The target is UPF0102 protein SFBNYU_009020 from an unclassified Candidatus Arthromitus, and the sequence used may be one domain of it. The site considered spans helices, strands and loops, and mixes hydrophobic side chains with polar ones, notably asparagines.

Target sequence: MTTKDIGNLGEILAVKVLLNKNFKIINKNFRSKRGEIDIICSKDNVISFVEVKSICMFKNNFILEPREQINNRKIFKIRNTANYFLTINNLNNIFYKFDLMEIKFWGNKKYSYNYIENIF

Starting binder, a 119-residue nanobody (VHH): QVQLVESGGGLVQAGGSLRLSCAASGSTFTAVLPGWYRQAPGKQRELVATIYLNGDTEYADSVKGRFTISRDNAKNTVYLQMNSLKPEDTAVYYCRHLYYLGGSLDLYWGQGTQVTVSS

Predicted complex (target, then binder):
């Protein structure tokens, strides 16, 4: 199972988690010249720009705090891409936030998640 | 209340073309993020094409170069031109519009139109 396969499965699972939390999915893998946003979704008229991080726990034995998983360069790219999305759709007056969806794989097809709203 | 009506589906031979239309009624406002989705039996609904307000477009990899999305904002109508159709394009095609009015985001789906591509 490759790193790309783990990332793809993580995004599929993240969508399922968000749907179960009554989010509506607006876009997946939205790209601009300045970056990419994994999932754009909404709930209660608030747009969430969601970064998905997949972690393979059976091959990794250290723990990072969720905010330590997104560096300042990545934050800058996510903010610029989100601003582009909002601008091209004339959504400049909507409430929005940046969230992290952490998907942890434990082996034997087991996973867990940690969804952290307003991570930056 | 907005109602979306798809038209233009049907049976077509492989290599043929169809043009789908999605007309919005019950609204005088332009959709923010219109798009076409499709669902084959036993599969999840997938994005086919979307067009942003600025005219930029996005396509699923499986349809790039064969399908073209366009819009007529004055008529609140979105089109999907489908060329070089393949049997794997067989699905129910749905239009989806996002509206943003008075701080409210609302998603509307059409009832769908069947596209069947025979070999």

Residues are numbered sequentially along each chain, not by an antibody scheme. All structures and binding effects are computed rather than measured, and may be mistaken. The starting nanobody, which has no reliably modelled position on the target, is the first baseline.

## Mutant 1: L105S

The CDR3 substitution L105S lowers predicted affinity. A hydrophobic side chain gives way to a small polar one, but neither version docks reliably, so no contact can be tied to the loss.

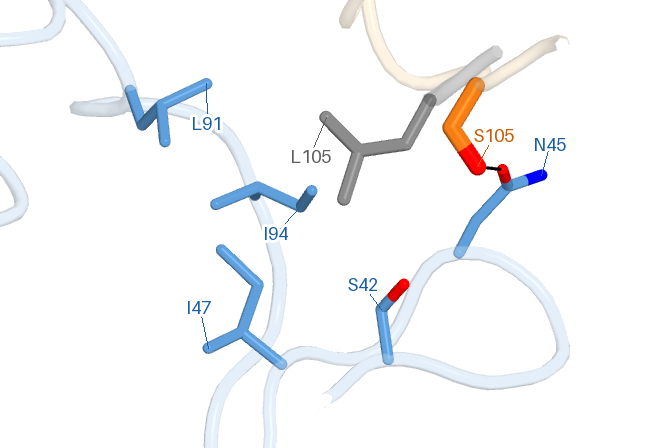
L105S near target Ile47, Leu91 and Ile94, with the old side chain gray, the new one orange and target residues blue. In every panel, a dashed line is a polar contact in that particular model; some don't hold up in repeat predictions, and the text doesn't count them.

## Mutant 2: L105N

With L105N, predicted affinity is also lower. Asparagine is close to leucine in size, which hints that polarity is unwelcome here, although the binding mode remains unresolved.

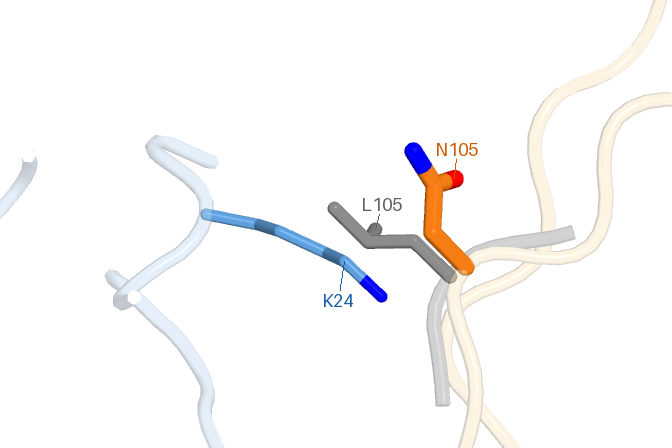
L105N near target Lys24, with the old binder laid onto the new pose.

## Mutant 3: L33S, L53I, L107S

Combining L33S in CDR1, L53I in CDR2 and L107S in CDR3 gives lower predicted affinity. Two leucines become serines and another becomes its beta-branched isomer. The placement is still uncertain, and the effects cannot be separated.

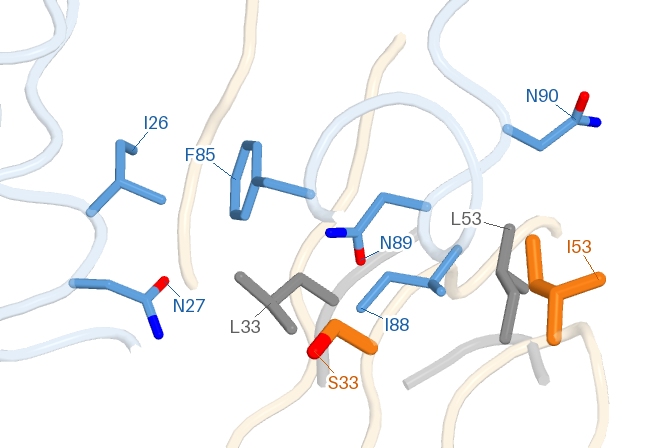
L53I and L33S with target Ile26, Phe85, Ile88 and Asn89.

## Mutant 4: L33F, L53N, Y100V

Predicted affinity is lower for L33F, L53N and Y100V together. CDR1 gains an aromatic ring, CDR2 gains an amide and CDR3 loses a ring, but no dependable complex emerges to show which matters.

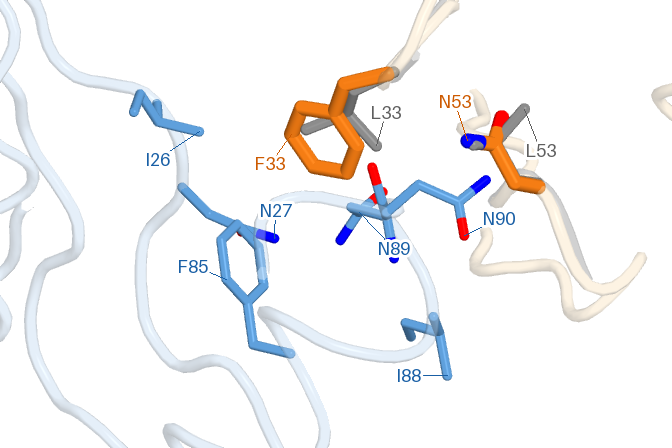
L33F and L53N with target Ile26, Phe85, Asn89 and Asn90.

## Mutant 5: L53N, D56I, L105F

The set L53N, D56I and L105F lowers predicted affinity. It moves hydrophobic character within CDR2, removes a negative charge and enlarges a CDR3 side chain. The docking is again too uncertain to explain the result.

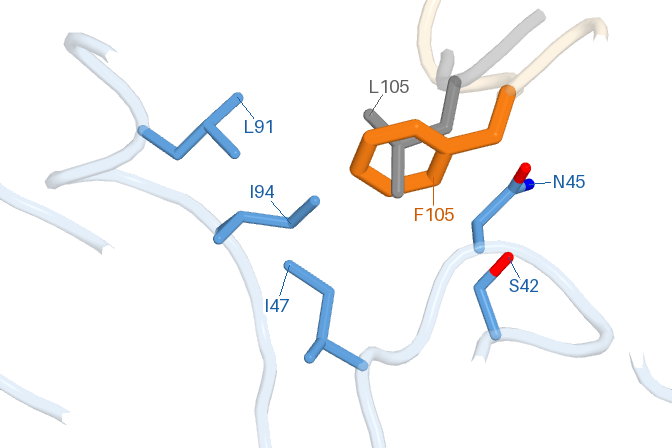
L105F with target Asn45, Ile47, Leu91 and Ile94.

## Mutant 6: Y52F

Y52F in CDR2 gives higher predicted affinity and becomes the baseline. The nanobody now has a well-defined position, with its Phe52 against target Phe30 and Ile88. Only a hydroxyl has been removed, so a wholly nonpolar ring probably suits this hydrophobic patch better.

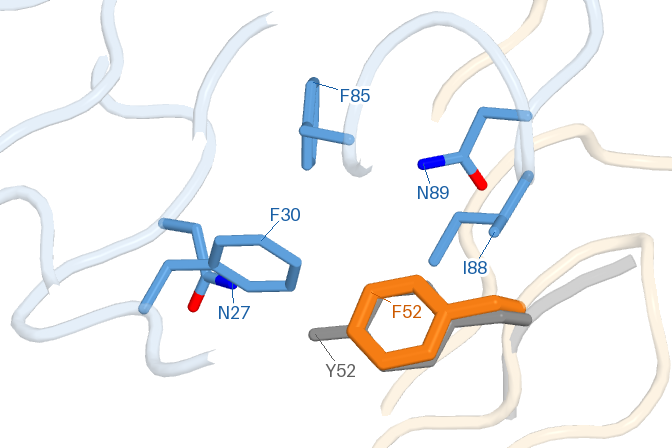
Y52F with target Asn27, Phe30, Phe85, Ile88 and Asn89.

## Mutant 7: P34A

Predicted affinity is higher with P34A in CDR1, which is carried forward with Y52F. Neither proline nor alanine makes a lasting contact with the target. Elsewhere, binder Phe52 gains packing against target Asn89, and the backbone of binder Leu53 forms a hydrogen bond to the same residue. Removing proline's backbone constraint may let the neighbouring CDR2 settle more closely.

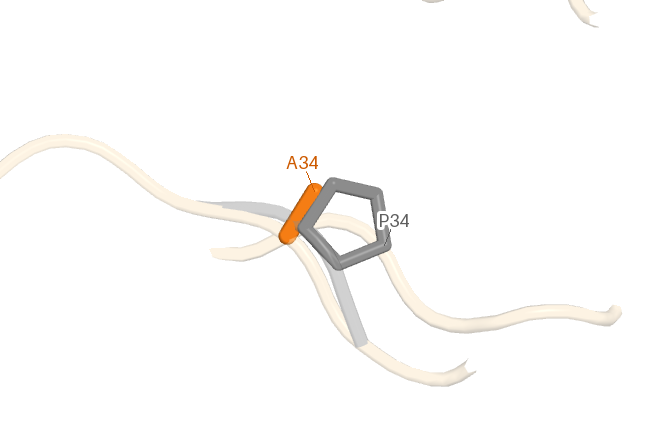
P34A, with no target residue close enough to be drawn.

## Mutant 8: E58H, L98V, G103Q

With E58H in CDR2 and L98V and G103Q in CDR3, predicted affinity is much lower. In the baseline, binder Glu58 hydrogen-bonds to target Asn27 and lies against Phe30. Binder Leu98 rests on target Ile26, while binder Gly103 only grazes target Asn45. The mutant no longer docks reliably, and this comparison alone does not identify the cause.

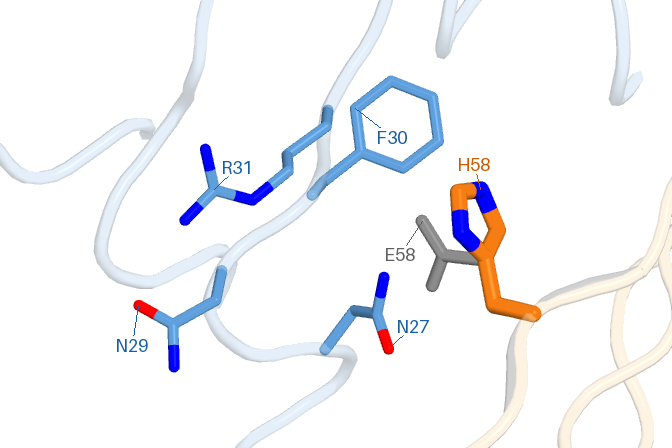
E58H, laid onto the baseline pose, with target Asn27, Asn29, Phe30 and Arg31.

## Mutant 9: L98V

L98V alone makes predicted affinity much lower, so it could account for the previous result. The defined binding mode again disappears. Valine is hydrophobic but shorter than leucine and branched nearer the backbone, and it may be unable to reach target Ile26 in the same way.

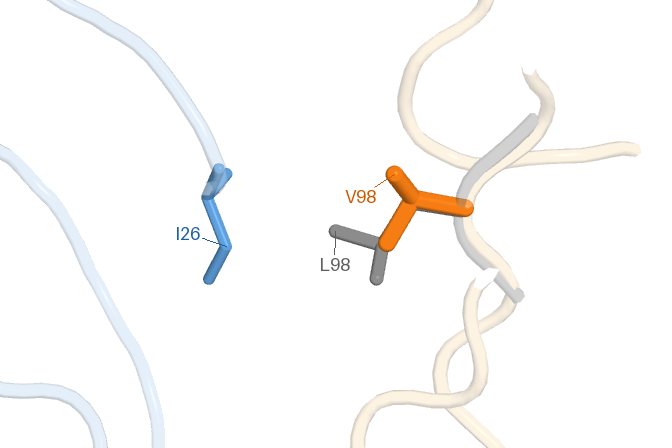
L98V, laid onto the baseline pose, with target Ile26.

## Mutant 10: L53N

Tested alone, L53N lowers predicted affinity. Binder Leu53 lies against target Asn89 and Asn90. Asparagine keeps the backbone hydrogen bond and the packing with Asn89, but loses Asn90. Although these neighbours are polar, leucine's ability to cover them appears more useful than an added amide.

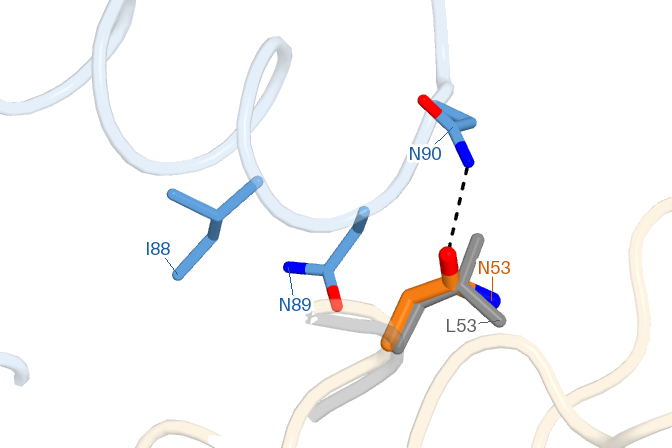
L53N with target Ile88, Asn89 and Asn90.

## Mutant 11: F52Y

The reversion F52Y gives lower predicted affinity. Binder Phe52 sits among target Phe30, Phe85, Ile88 and Asn89. Tyrosine adds a hydrogen bond to target Asn27 but loses Phe85, and binder Glu58 loses its own bond to Asn27. The hydroxyl thus seems to replace an existing bond at the expense of hydrophobic packing, consistent with mutant 6.

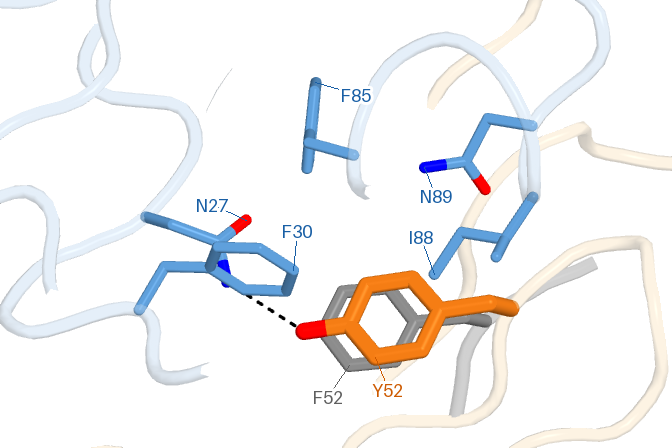
F52Y with target Asn27, Phe30, Phe85, Ile88 and Asn89.

## Mutant 12: T50Y

Predicted affinity is much lower with T50Y in CDR2. Binder Thr50 only brushes target Asn27, whereas tyrosine packs against it and hydrogen-bonds to both Asn27 and the target Ile26 backbone. However, binder Leu33 loses target Phe85, and both the Phe52 packing and the Leu53 backbone bond to target Asn89 disappear. The large ring probably wedges the nanobody away from the helix, costing more than its new bonds return.

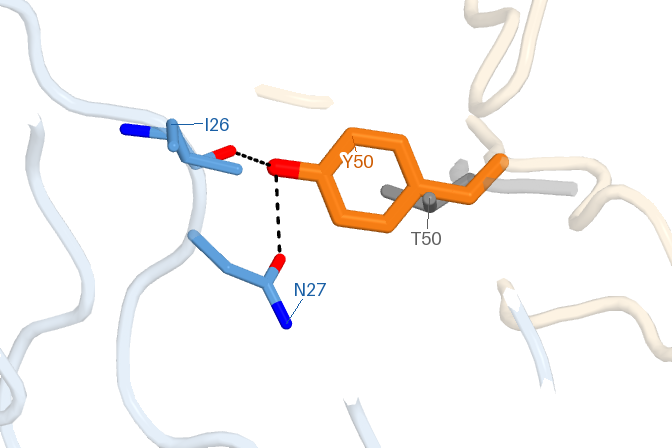
T50Y with target Ile26 and Asn27.

## Mutant 13: Y100W

Y100W in CDR3 results in much lower predicted affinity. Binder Tyr100 lies against target Leu91 and Ile94, but the tryptophan mutant has no reliable placement. The wider indole ring may not fit beside this loop, despite its hydrophobic surroundings.

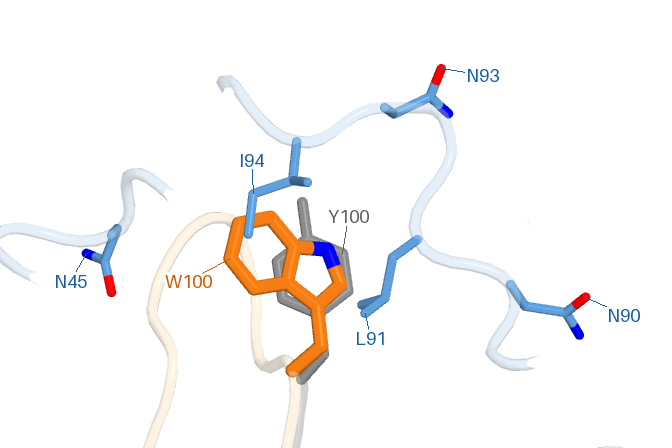
Y100W, laid onto the baseline pose, with target Asn90, Leu91, Asn93 and Ile94.

## Mutant 14: F52W

For F52W, predicted affinity is much lower. The packing of binder Phe52 against target Phe30, Phe85, Ile88 and Asn89 gives way to an uncertain binding mode. Together with the tyrosine results, this suggests a snug space that suits a plain phenyl ring better than a larger or more polar one.

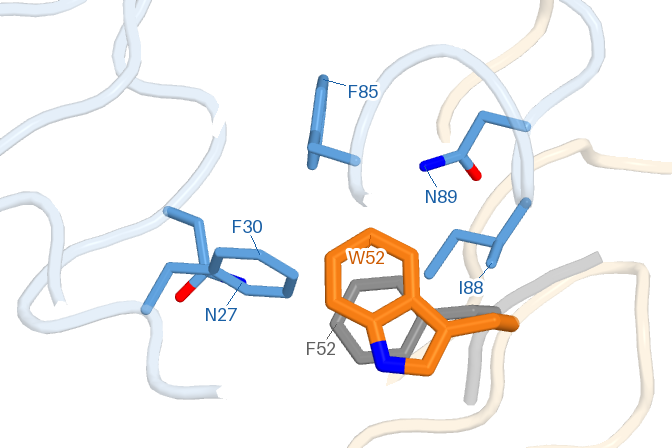
F52W with target Phe30, Phe85, Ile88 and Asn89.

## Mutant 15: E58Q, Y100Q, G103R

The combination E58Q, Y100Q and G103R gives higher predicted affinity, and all three substitutions join the baseline. Binder Gln100 retains tyrosine's packing against target Leu91 and Ile94 and adds a hydrogen bond to the Asn92 backbone. Where glycine only skimmed target Asn45, binder Arg103 hydrogen-bonds to Asn93 and lies against Phe95. Long, flexible side chains with polar tips plausibly suit this loop because they can both pack and bond.

Binder Gln58 loses glutamate's bond to target Asn27 and makes only light contact with Asn27, Asn29 and Phe30. Binder Leu33 shifts from target Phe85 to Ile26, and binder Leu53 loses target Asn90. The gain cannot be assigned to any one substitution.

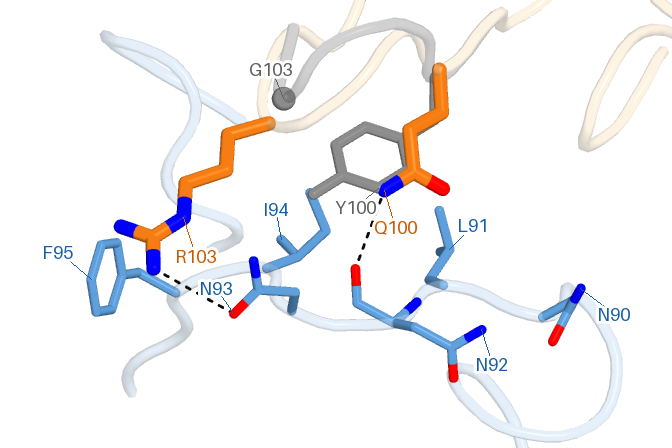
Y100Q and G103R with target Leu91, Asn92, Asn93, Ile94 and Phe95.

## Mutant 16: L33F

On its own, L33F makes predicted affinity much lower. Both side chains contact target Ile26, but with phenylalanine binder Leu98 loses its packing there. Hydrogen bonds from binder Thr50 to target Asn27 and from binder Arg96 to the Ile26 backbone also disappear. The ring probably crowds its neighbours off this strand.

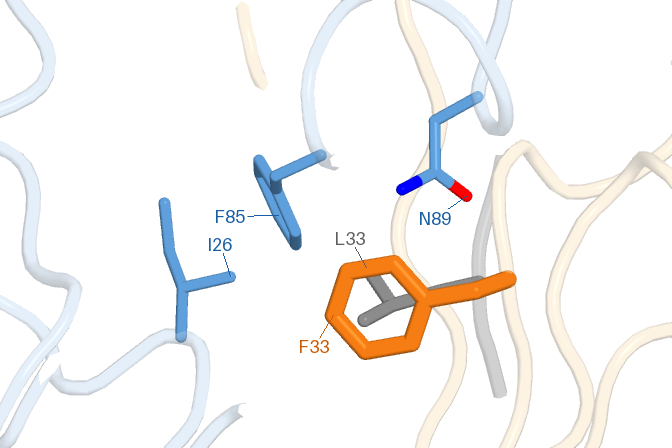
L33F with target Ile26, Phe85 and Asn89.

## Mutant 17: V32T

Predicted affinity is higher with V32T in CDR1, and this mutant becomes the baseline. Threonine has nearly the shape of valine and keeps its packing against target Asn89 and Leu91. Binder Leu33 regains target Phe85, while framework Gln44 gains a hydrogen bond to the target Ile12 backbone and packs against Val15. Binder Arg96 loses its bond to the target Ile26 backbone. The local contacts do not explain the gain, which may reflect a small shift of the whole nanobody.

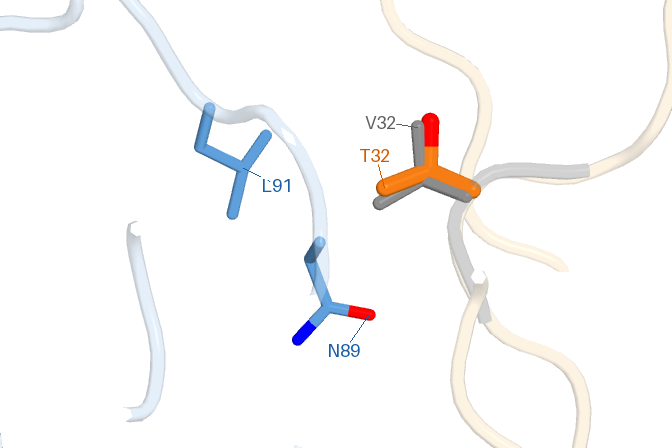
V32T with target Asn89 and Leu91.

## Mutant 18: N54H, Q58H, G102N

Together, N54H, Q58H and G102N give much lower predicted affinity. In the current baseline, binder Asn54 packs against target Ile88, with a hydrogen bond between their backbones. Binder Gln58 bonds to target Asn27 and the Lys28 backbone, and binder Gly102 lightly touches target Ile94. The mutant cannot be placed reliably. Rigid histidine rings may disturb the CDR2 bonds, or replacing glycine may restrict CDR3, but neither effect is isolated.

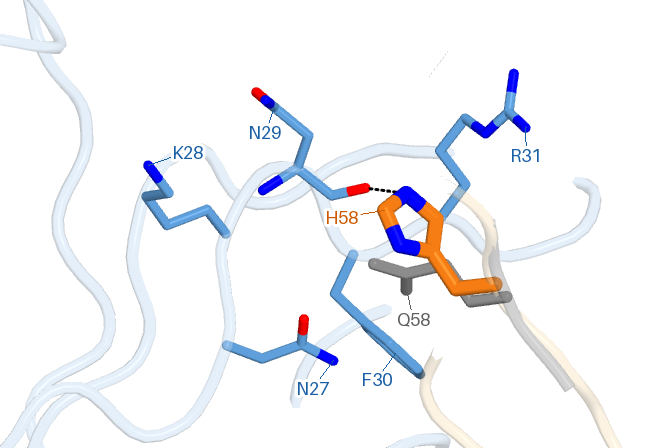
Q58H with target Asn27, Lys28, Asn29 and Phe30.

## Mutant 19: F52K, R96T, L105F

Predicted affinity is much lower for F52K, R96T and L105F combined, and the binding mode is again undefined. Lysine puts a charge where binder Phe52 meets target Phe30, Phe85 and Ile88. Threonine is probably too short to reproduce the bond that binder Arg96 now makes to the target Ile25 backbone. Phenylalanine adds bulk where binder Leu105 fits against target Asn45, Ile47 and Ile94 and bonds to Asn45 through its backbone. Any of these could contribute.

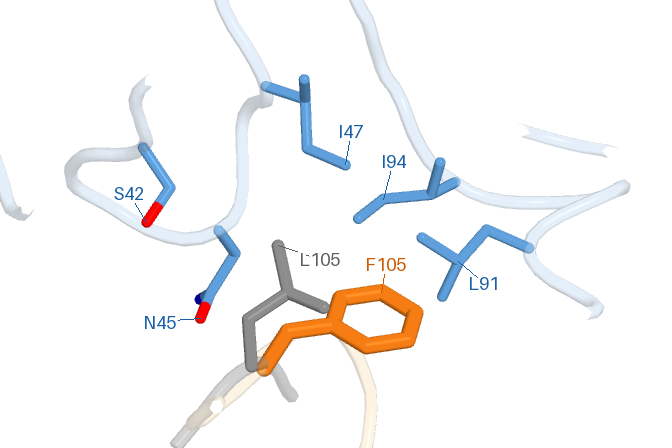
L105F with target Ser42, Asn45, Ile47, Leu91 and Ile94.

## Final design

The best design overall is mutant 17, which carries V32T, P34A, Y52F, E58Q, Y100Q and G103R. Its predicted affinity is much higher than that of the starting nanobody, and its interface is modelled with confidence.

Final sequence: QVQLVESGGGLVQAGGSLRLSCAASGSTFTATLAGWYRQAPGKQRELVATIFLNGDTQYADSVKGRFTISRDNAKNTVYLQMNSLKPEDTAVYYCRHLYQLGRSLDLYWGQGTQVTVSS

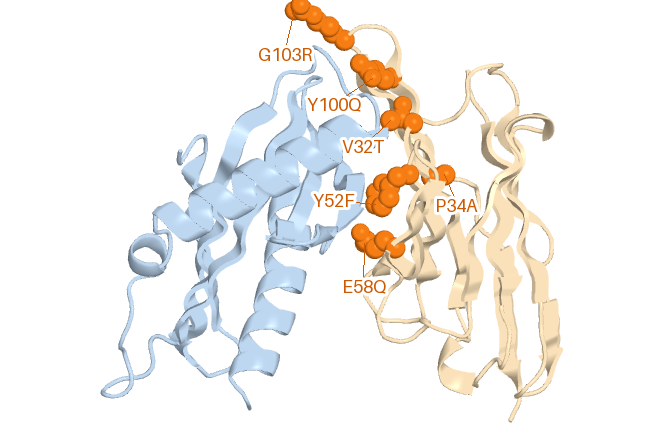
The final complex, with the target pale blue, the binder pale orange and side chains that differ from the start as orange spheres.

## What the target wants from a binder

The predictions favor closely fitted hydrophobic side chains at the centre of the interface. The clearest case is phenylalanine at binder position 52, against target Phe30, Phe85, Ile88 and Asn89. Leucine is favored at 98 against target Ile26, at 33 against Phe85, and at 53 against Asn89 and Asn90. Binder Leu105, by target Ile47 and Ile94, and Leu107, by target Lys24 and Ile26, extend this packing, although their roles are less directly tested.

Around this core, the predictions favor polar groups that bond without crowding. Binder Thr50 and Gln58 meet target Asn27, and Asp56 meets target Tyr84. The backbones of binder residues 53 and 54 engage target Asn89 and Ile88, while binder Gln44, Arg96 and Gln100 reach the target backbone at Ile12, Ile25 and Asn92. Threonine at binder position 32 and alanine at 34 appear to help indirectly. Gln58, Gln100 and Arg103 are supported only as a group, and Arg103 is not among the final modelled contacts.

The predictions disfavor added bulk, namely phenylalanine at binder position 33, tyrosine at 50 and tryptophan at 52 or 100. They also disfavor shortening Leu98, adding a hydroxyl to Phe52, and the polar replacements tried for Leu53 and Leu105. A new hydrogen bond is not expected to help when it displaces the packing around it.